# Designing a minibinder against a DUF192 protein

The site on the DUF192 domain-containing protein of Alloalcanivorax marinus posed a mixed chemical problem. A binder had to satisfy exposed backbone along strand edges, cover scattered hydrophobic patches and accommodate the arginines between them.

Target sequence: MGDPQRPVRVEVASTPEQRARGLMERDRLAADAGMLFRFDPPAPAEQGFYMYRTRIPLDIAFLDADGRILDIQTMTPCDSRVAVLCRVYRPGQGYHQALEVNAGYFQRHGIRPGDRVHPARGDTCR

Starting minibinder, 84 residues: LKIFVKKFKNGELFVKMIDDEGFVAEVYLKKSEVKKLMKKYGIKSVEEFTEEKIKEIFREHFEEHKLINAEIPEYEIEEIEIEK

Modelled complex:
């Protein structure tokens, strides 16, 4: 059973430099932290993610323009020092965003394809 | 993009790439890595590692390498929620 939704604090990767570096060289990622990748124009189906120079295992959710989860995969650090030999993880279709969190996060919280990622709502009722 | 390829008798490969701005990337591929690369790209002999083939294989990673080695970017923080 997943818990009620808690906010996830994300670093936002919007520029080519931000997306290329991603979570490389990080030794830790806090339990409710992640990175949200934004692609404009959207990423084509051939474009994927790899774990080159990434030290921690991650879950990735590929998202459409509305933040709907298209696909979830668990990624492990690449053993190769040669980037072209790292496994490439692809959702099998184009996507507008991707969310990386610690491996196991989506299963632990009962999150599945079809669920929707959106900005946390402000405290407008308080 | 200028490409230099050296093929060693032991099955190893050295690749050096230099762009018009002078950025340099070098990679030394062990025999096992060359074999993996050959399998991934359908290459049947080491002689097929021409400069054009190397460009085909490595161009996107060369461009990404330049981005990774640029100034470390800063990231804005946002909060998100996931709704079922």
């Amino acid at each position: 059973m997943g818990d009620p939704q808690r906010p996830v604090r994300v670093e936002v990767a919007s520029t080519p430099e931000q997306r290329a570096r991603g979570l490389m060289e990080r030794d830790r990622l806090a339990a409710d932290a992640g990175m949200l990748f934004r692609f404009d124009p959207p990423a084509p189906a051939e474009q994927g993610f790899y774990m080159y120079r990434t030290r921690i295992p991650l879950d990735i959710a590929f998202l459409d323009a509305d933040g709907r989860i298209l696909d979830i995969q668990t990624m492990t650090p690449c053993d190769s020092r040669v980037a072209v030999l790292c496994r490439v993880y692809r959702p099998g279709q184009g996507y507008h965003q991707a969310l990386e969190v610690n491996a196991g996060y989506f299963q632990r919280h009962g999150i599945r394809p079809g669920d929707r990622v959106h900005p946390a709502r402000g405290d407008t009722c308080r | 993009l200028k490409i230099f390829v050296k093929k060693f008798k032991n099955g190893e490969l050295f690749v050096k790439m230099i762009d018009d701005e002078g950025f340099v990337a070098e990679v030394y591929l062990k025999k096992s890595e060359v074999k993996k690369l050959m399998k991934k790209y359908g290459i049947k002999s080491v002689e097929e590692f021409t400069e054009e083939k190397i460009k085909e294989i490595f161009r996107e990673h060369f461009e990404e390498h330049k981005l990774i080695n640029a100034e470390i970017p800063e990231y804005e923080i946002e909060e998100i929620e996931i709704e079922k």

Initially, the binder's fourth strand hydrogen-bonded to the target's backbone around Val8, Val10 and His118, while the preceding loop lay against target Gln18 and Arg21. The binder's helices covered target Ala20, Met24, Tyr50 and the stretch from Arg81 to Leu85. All structures and binding outcomes here were computed, and none was checked by experiment.

## Step 1: H61M/E74A

The model of H61M/E74A appeared to leave binding about the same, so the starting design remained the current lead. In the binder's second helix, Met61 kept the histidine's contacts with target Ala83 and Val84 but lost Tyr50. Binder Ala74 still bonded to target Gln18 through its backbone, which required no particular side chain.

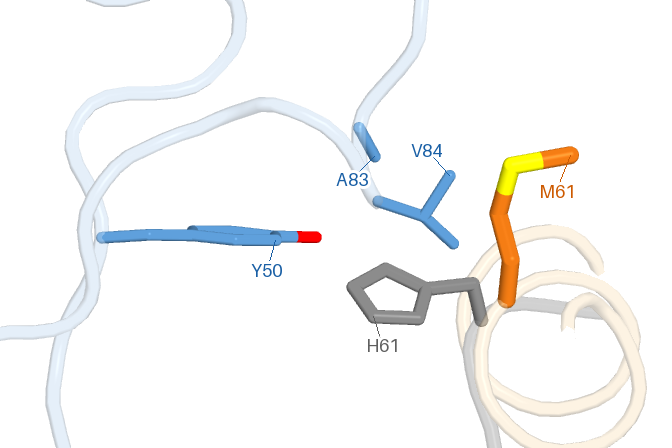
H61M, with the old side chain in gray, the new in orange, and target Tyr50, Ala83 and Val84 in blue. The close-ups each come from a single predicted structure, whose polar contacts are dashed; the description keeps to bonds found in a majority of the models.

## Step 2: I72L/I82V

In the complex, I72L/I82V was predicted to be affinity-neutral and was set aside. The binder's loop residue Leu72 rested against target Arg21 as isoleucine had. On the fourth strand, the shorter Val82 reached target Ile111 but no longer Val117, apparently a tolerable loss.

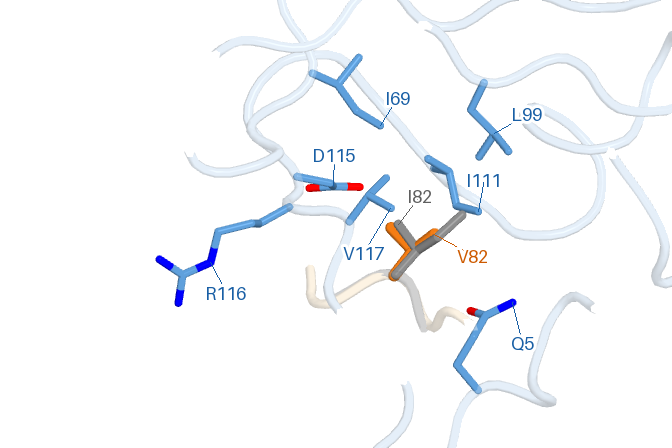
I82V among target residues including Leu99, Ile111 and Val117.

## Step 3: E33D/I57V/E78N

The binder bearing E33D/I57V/E78N was expected to engage the target about as tightly as the current lead, which stayed. Binder Asp33 and Asn78 gave up salt bridges to target Arg81 and Arg38, respectively, while binder Val57 still touched target Val84. Exposed ion pairs often barely repay the cost of shedding water, which may explain the tolerance.

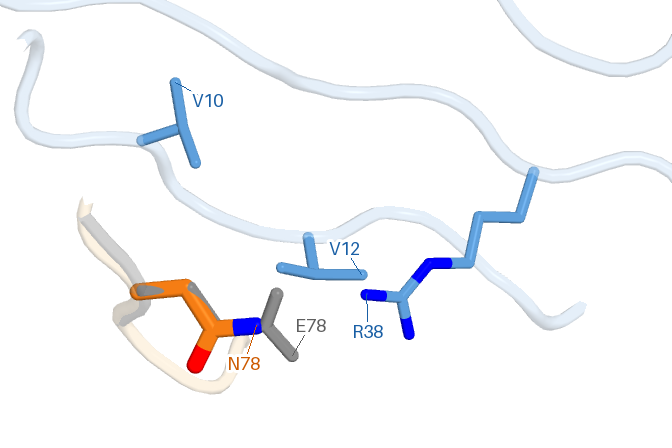
E78N with target Val10, Val12 and Arg38.

## Step 4: V27I/H61Q/I77E

Set against the current lead, V27I/H61Q/I77E was computed to be better and replaced it. On the binder's third strand, the larger Ile27 settled against target Val82, which valine had only grazed. Binder Gln61 kept target Ala83 and Val84 but lost Tyr50, and binder Glu77 drew back from target Glu11. Added hydrophobic contact was a plausible cause, though no mutation was isolated.

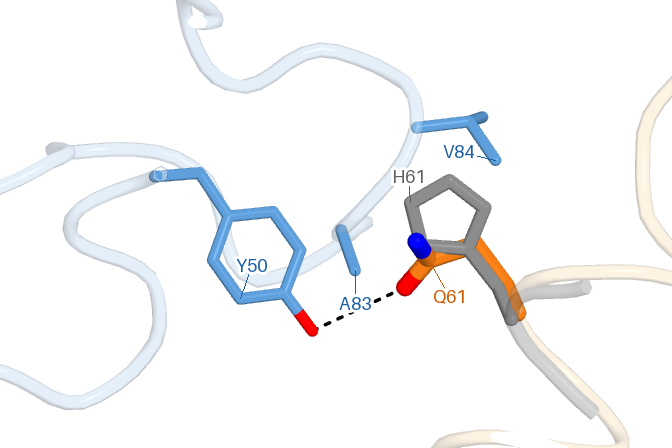
H61Q beside target Tyr50, Ala83 and Val84.

## Step 5: K30R/E33Q/K84R

According to the prediction, K30R/E33Q/K84R bound worse than the current lead and was dropped. Target Arg81 lost its salt bridge to binder residue 33, its faint contact with residue 30 and its bond to the backbone of binder Tyr28. Binder Arg84 kept lysine's contacts. Since step 3 had tolerated losing that bridge, its loss alone seemed an insufficient explanation.

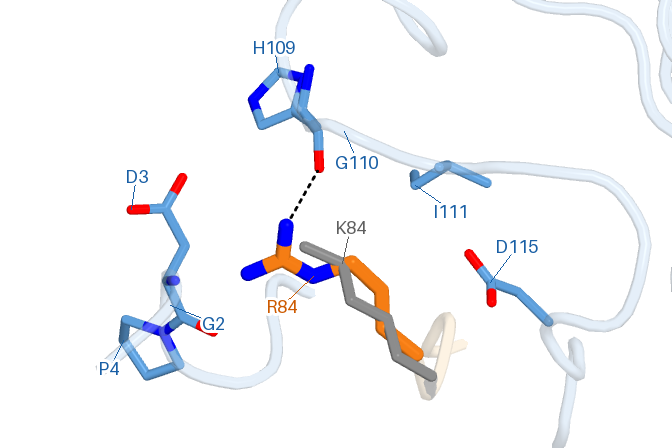
K84R near target Asp3, His109, Gly110 and Asp115.

## Step 6: I27V/I68Y

Modeled next was I27V/I68Y, which appeared to impair binding and was discarded. Restoring binder Val27 removed the packing against target Val82. In the second helix, Tyr68 traded target Ala20 for Arg21, and binder Ala70 lost its backbone bond to that arginine. Either mutation could have been responsible.

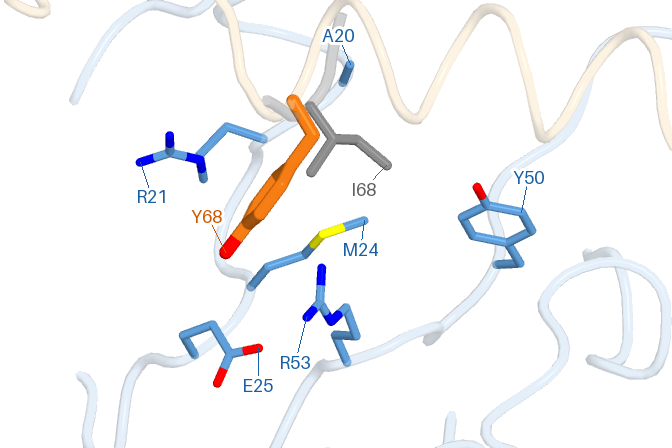
I68Y with target Ala20, Arg21, Met24 and neighbors.

## Step 7: I57L/I68W

For the bound complex, I57L/I68W was a predicted affinity-reducing change and was not kept. Binder residue 57 remained marginal, while Trp68 exchanged target Met24 for Tyr52. Binder Ala70 again lost its bond to target Arg21, suggesting that a bulky ring at 68 disturbed the adjoining loop.

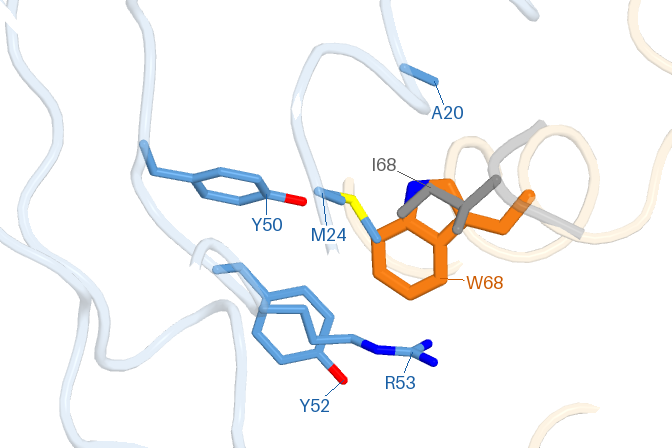
I68W near target Ala20, Met24 and Tyr52.

## Step 8: A70Y/E74T

Carrying A70Y/E74T, the binder was predicted to hold the target less tightly, so the current lead stood. Binder Tyr70 lost alanine's backbone bond to target Arg21. Binder Thr74 kept its bond to target Gln18, but neighboring Pro73 lost its own. The loop may have shifted to accommodate the tyrosine.

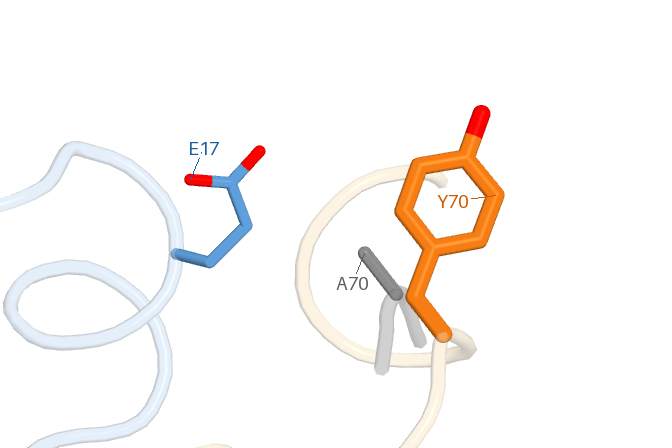
A70Y with target Glu17.

## Step 9: H65E/L67M

Compared with the current lead, H65E/L67M came out better in the prediction and was carried forward. Binder His65, in the second helix, had made no lasting contact, whereas glutamate hydrogen-bonded to target Tyr52 and formed a salt bridge with Arg53. Binder Met67 covered target Pro16, Glu17 and Ala20 as leucine had. The new polar contacts probably outweighed the bonds lost at target Arg81 and Val84.

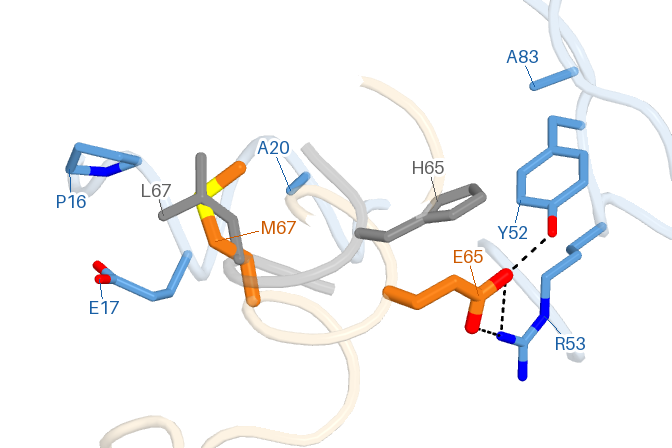
L67M and H65E with target Pro16, Glu17, Ala20, Tyr52 and Arg53.

## Step 10: Y41F/E78M

The prediction had Y41F/E78M binding worse than the current lead, and it was dropped. In the binder's first helix, Phe41 gained packing against target Val84. Binder Met78 traded the salt bridge with target Arg38 for contact with Pro119. Elsewhere, binder Leu37 and Gln61 slipped off target Val82 and Tyr52, respectively. These mixed changes offered no clear explanation.

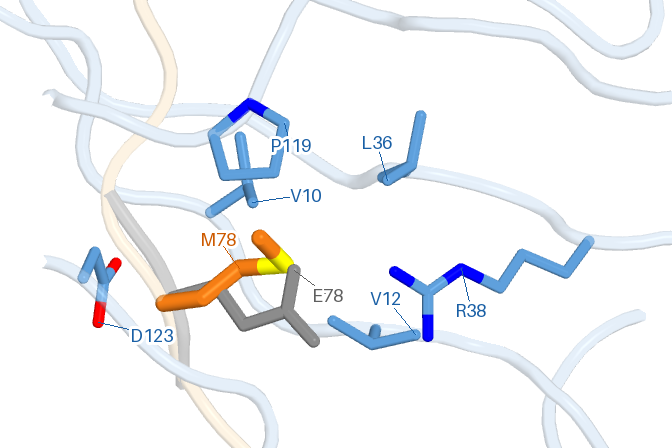
E78M among target Val10, Val12, Arg38 and Pro119.

## Step 11: E76K/E78D

When modeled, E76K/E78D appeared to leave binding essentially unaffected and was not adopted. Binder Lys76 and Asp78 preserved their backbone pairing with target Val12 and Val10. The shorter Asp78 lost its side-chain contacts with target Val12 and Arg38, again suggesting that this salt bridge was dispensable.

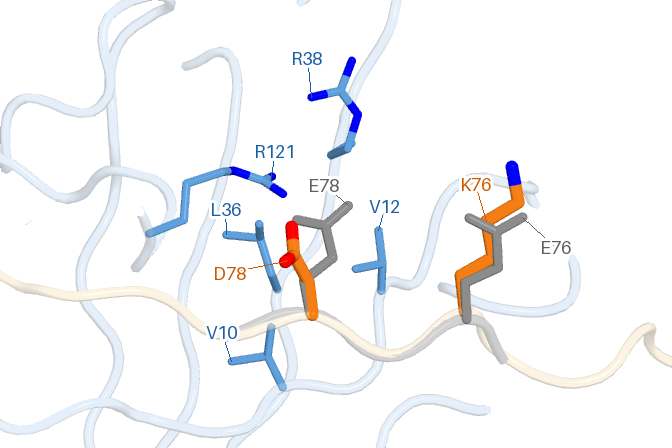
E78D and E76K near target Val10, Val12 and Arg38.

## Step 12: E64V/I68L/E81I

In the computed complex, E64V/I68L/E81I was affinity-enhancing and became the current lead. Binder Val64 gave up a hydrogen bond to target Tyr50 and lay against Met24 and Tyr52. Binder Leu68 kept target Met24 and added packing against Arg21 and Arg53. On the fourth strand, Ile81 added target Gln5 and Pro7 while retaining its backbone pairing. Together, the mutations probably buried more nonpolar surface.

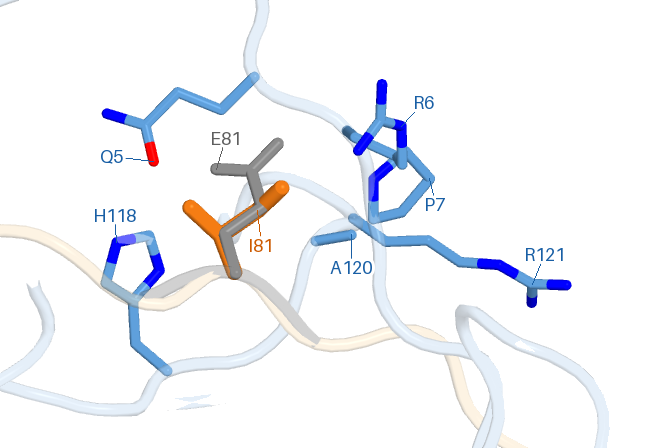
E81I with target Gln5, Pro7, His118 and Ala120.

## Step 13: L37M/E65D/E76K

With L37M/E65D/E76K, the binder was expected to bind about as tightly as the current lead, which was retained. Binder Asp65, although shorter, still reached target Tyr52 and Arg53, suggesting that either acid served. Binder Met37 added target Val82 without evident benefit, and binder Lys76 kept its backbone bond.

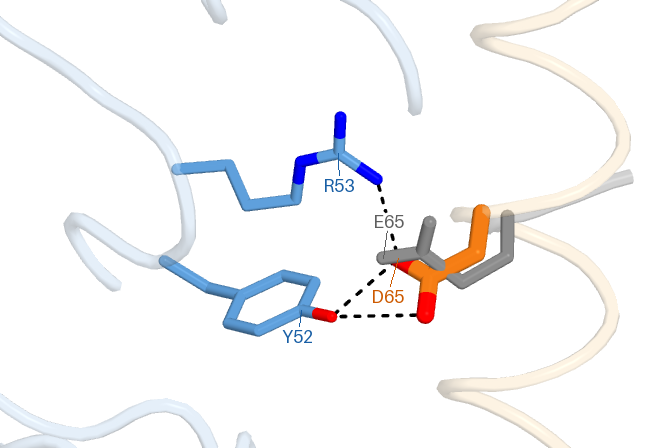
E65D beside target Tyr52 and Arg53.

## Step 14: E65R/K84R

Against the current lead, E65R/K84R was computed to be far worse and was rejected. Binder Arg65 lost both the hydrogen bond to target Tyr52 and the salt bridge to Arg53. At the binder's terminus, Arg84 moved its hydrogen bond from target His109 to Gly110. Charge reversal at 65 was the likelier cause, although K84R had also featured in the setback of step 5.

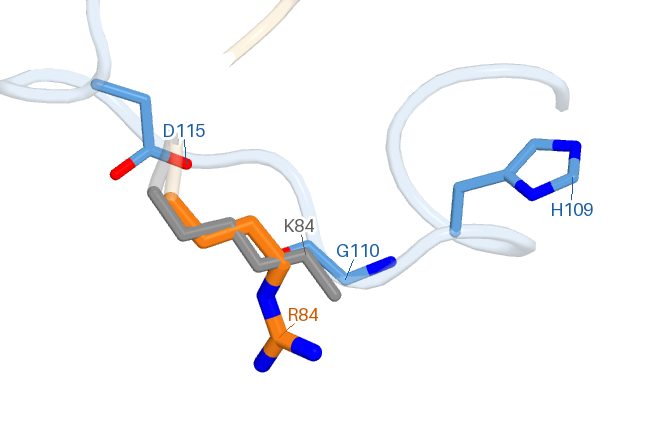
K84R with target His109, Gly110 and Asp115.

## Step 15: Y28Q/I72K

By prediction, Y28Q/I72K bound better than the current lead and took its place. Binder Gln28 kept the backbone bond to target Arg81. Binder Lys72 still lay against target Arg21 but brought a like charge near Arg26. Neither explained the gain, which may have been indirect: binder Ala70 regained its bond to target Arg21, and binder Leu68 and Pro73 picked up target Glu25 and Glu17, respectively.

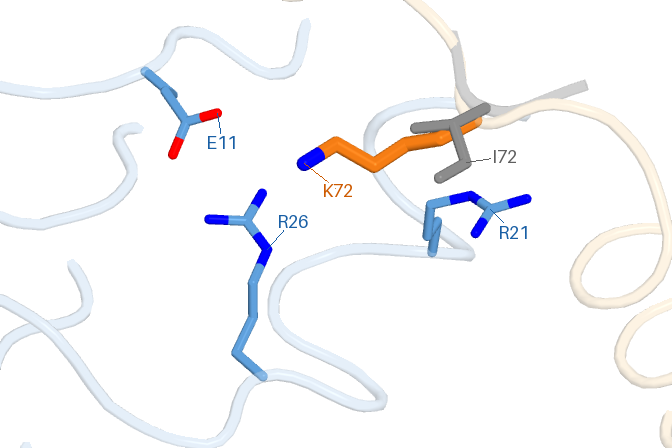
I72K with target Glu11, Arg21 and Arg26.

## Step 16: I27F/L37P/E83Y

The modeled I27F/L37P/E83Y variant appeared to impair binding severely and was discarded. Binder Phe27 only brushed target Arg81, where isoleucine had packed, and binder Tyr83 replaced a hydrogen bond to target His118 with packing. Binder Pro37 still touched target Leu85, but proline lacks the amide hydrogen a helix needs and may have distorted the first helix.

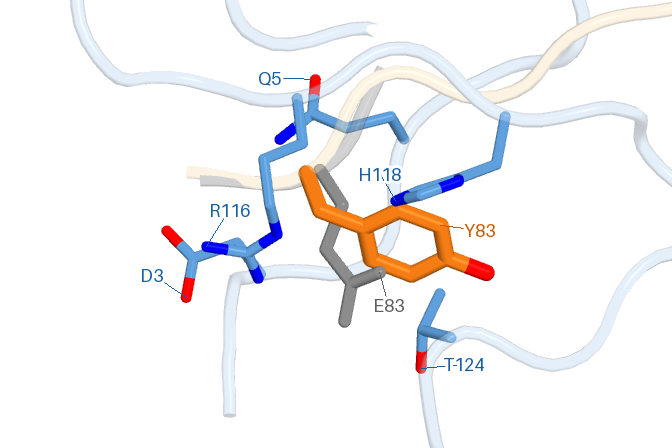
E83Y near target Gln5, Arg116 and His118.

## Step 17: L37I/Y41F

For the complex, L37I/Y41F was computed to be affinity-neutral and was left out. Binder Ile37 touched target Val82 as well as Leu85, and binder Phe41 covered target Val84 as tyrosine had. The hydroxyl thus seemed unnecessary, which pointed tentatively to Met78 as the problem in step 10.

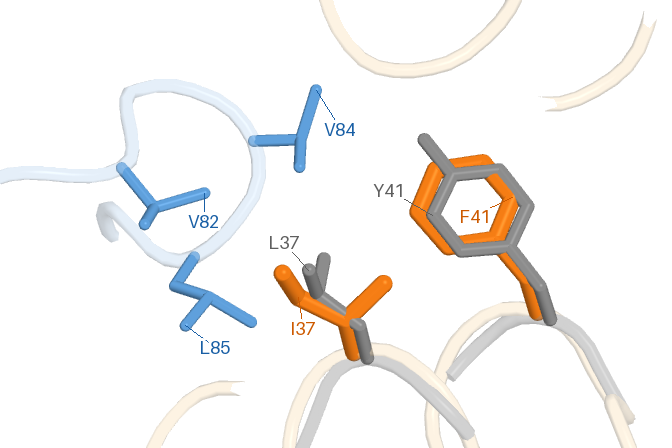
L37I and Y41F with target Val82, Val84 and Leu85.

## Step 18: Y41N/E65L/E76D

The binder bearing Y41N/E65L/E76D was predicted to engage the target less tightly than the current lead and was dropped. Binder Asn41 lost target Val84, and binder Leu65 could not make the polar bonds to target Tyr52 and Arg53. Binder Asp76 kept its backbone pairing, making the other two mutations the likelier causes.

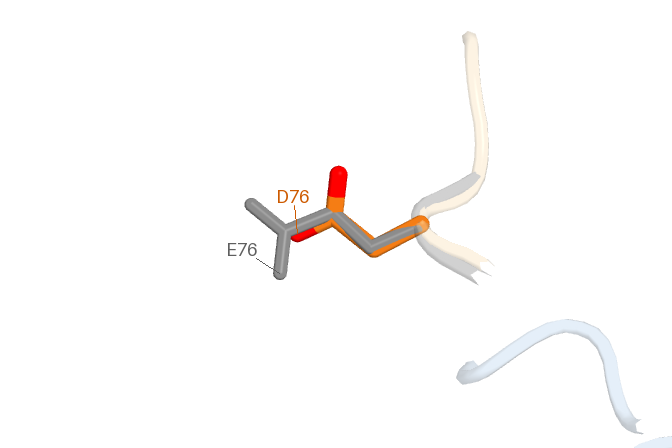
E76D, with no target residue near enough to be drawn.

## The final design and what the target favored

The best design came from step 15 and was predicted to bind far better than the start, with a confidently modeled interface. It carried V27I/Y28Q/H61Q/E64V/H65E/L67M/I68L/I72K/I77E/E81I.

Final sequence: LKIFVKKFKNGELFVKMIDDEGFVAEIQLKKSEVKKLMKKYGIKSVEEFTEEKIKEIFREQFEVEKMLNAEKPEYEEEEIIIEK

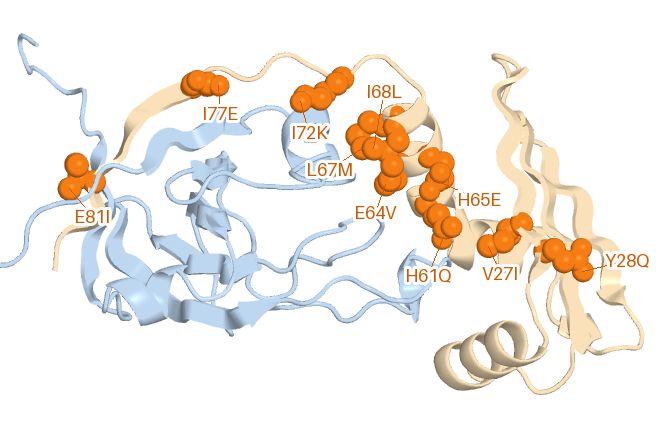
The final complex, with the target in pale blue, the binder in pale orange and side chains that differ from the start as orange spheres.

The predictions favored designs that kept the backbone pairing along binder residues 76 to 83. Binder Tyr75 and Ile80 made broad contacts there but were never varied. Position 76 tolerated either charge, and 78 accepted small polar residues without a salt bridge.

The clearest preference was for an acid at binder position 65, facing target Tyr52 and Arg53. Aliphatic side chains were favored at binder positions 64 and 68 around target Met24, at 81 beside target Pro7, and at 27 near target Arg81. Binder Gln61 ended up hydrogen-bonding to target Tyr52 and nearby backbone, while a hydrophobic residue at 37 and an aromatic one at 41 covered target Leu85 and Val84.

Because mutations were always combined, individual preferences remained inferences. With that caution, the predictions argued against a basic or nonpolar residue at binder position 65, aromatic rings at 68 or 70, proline in the first helix, and possibly methionine at 78 or arginine at 84.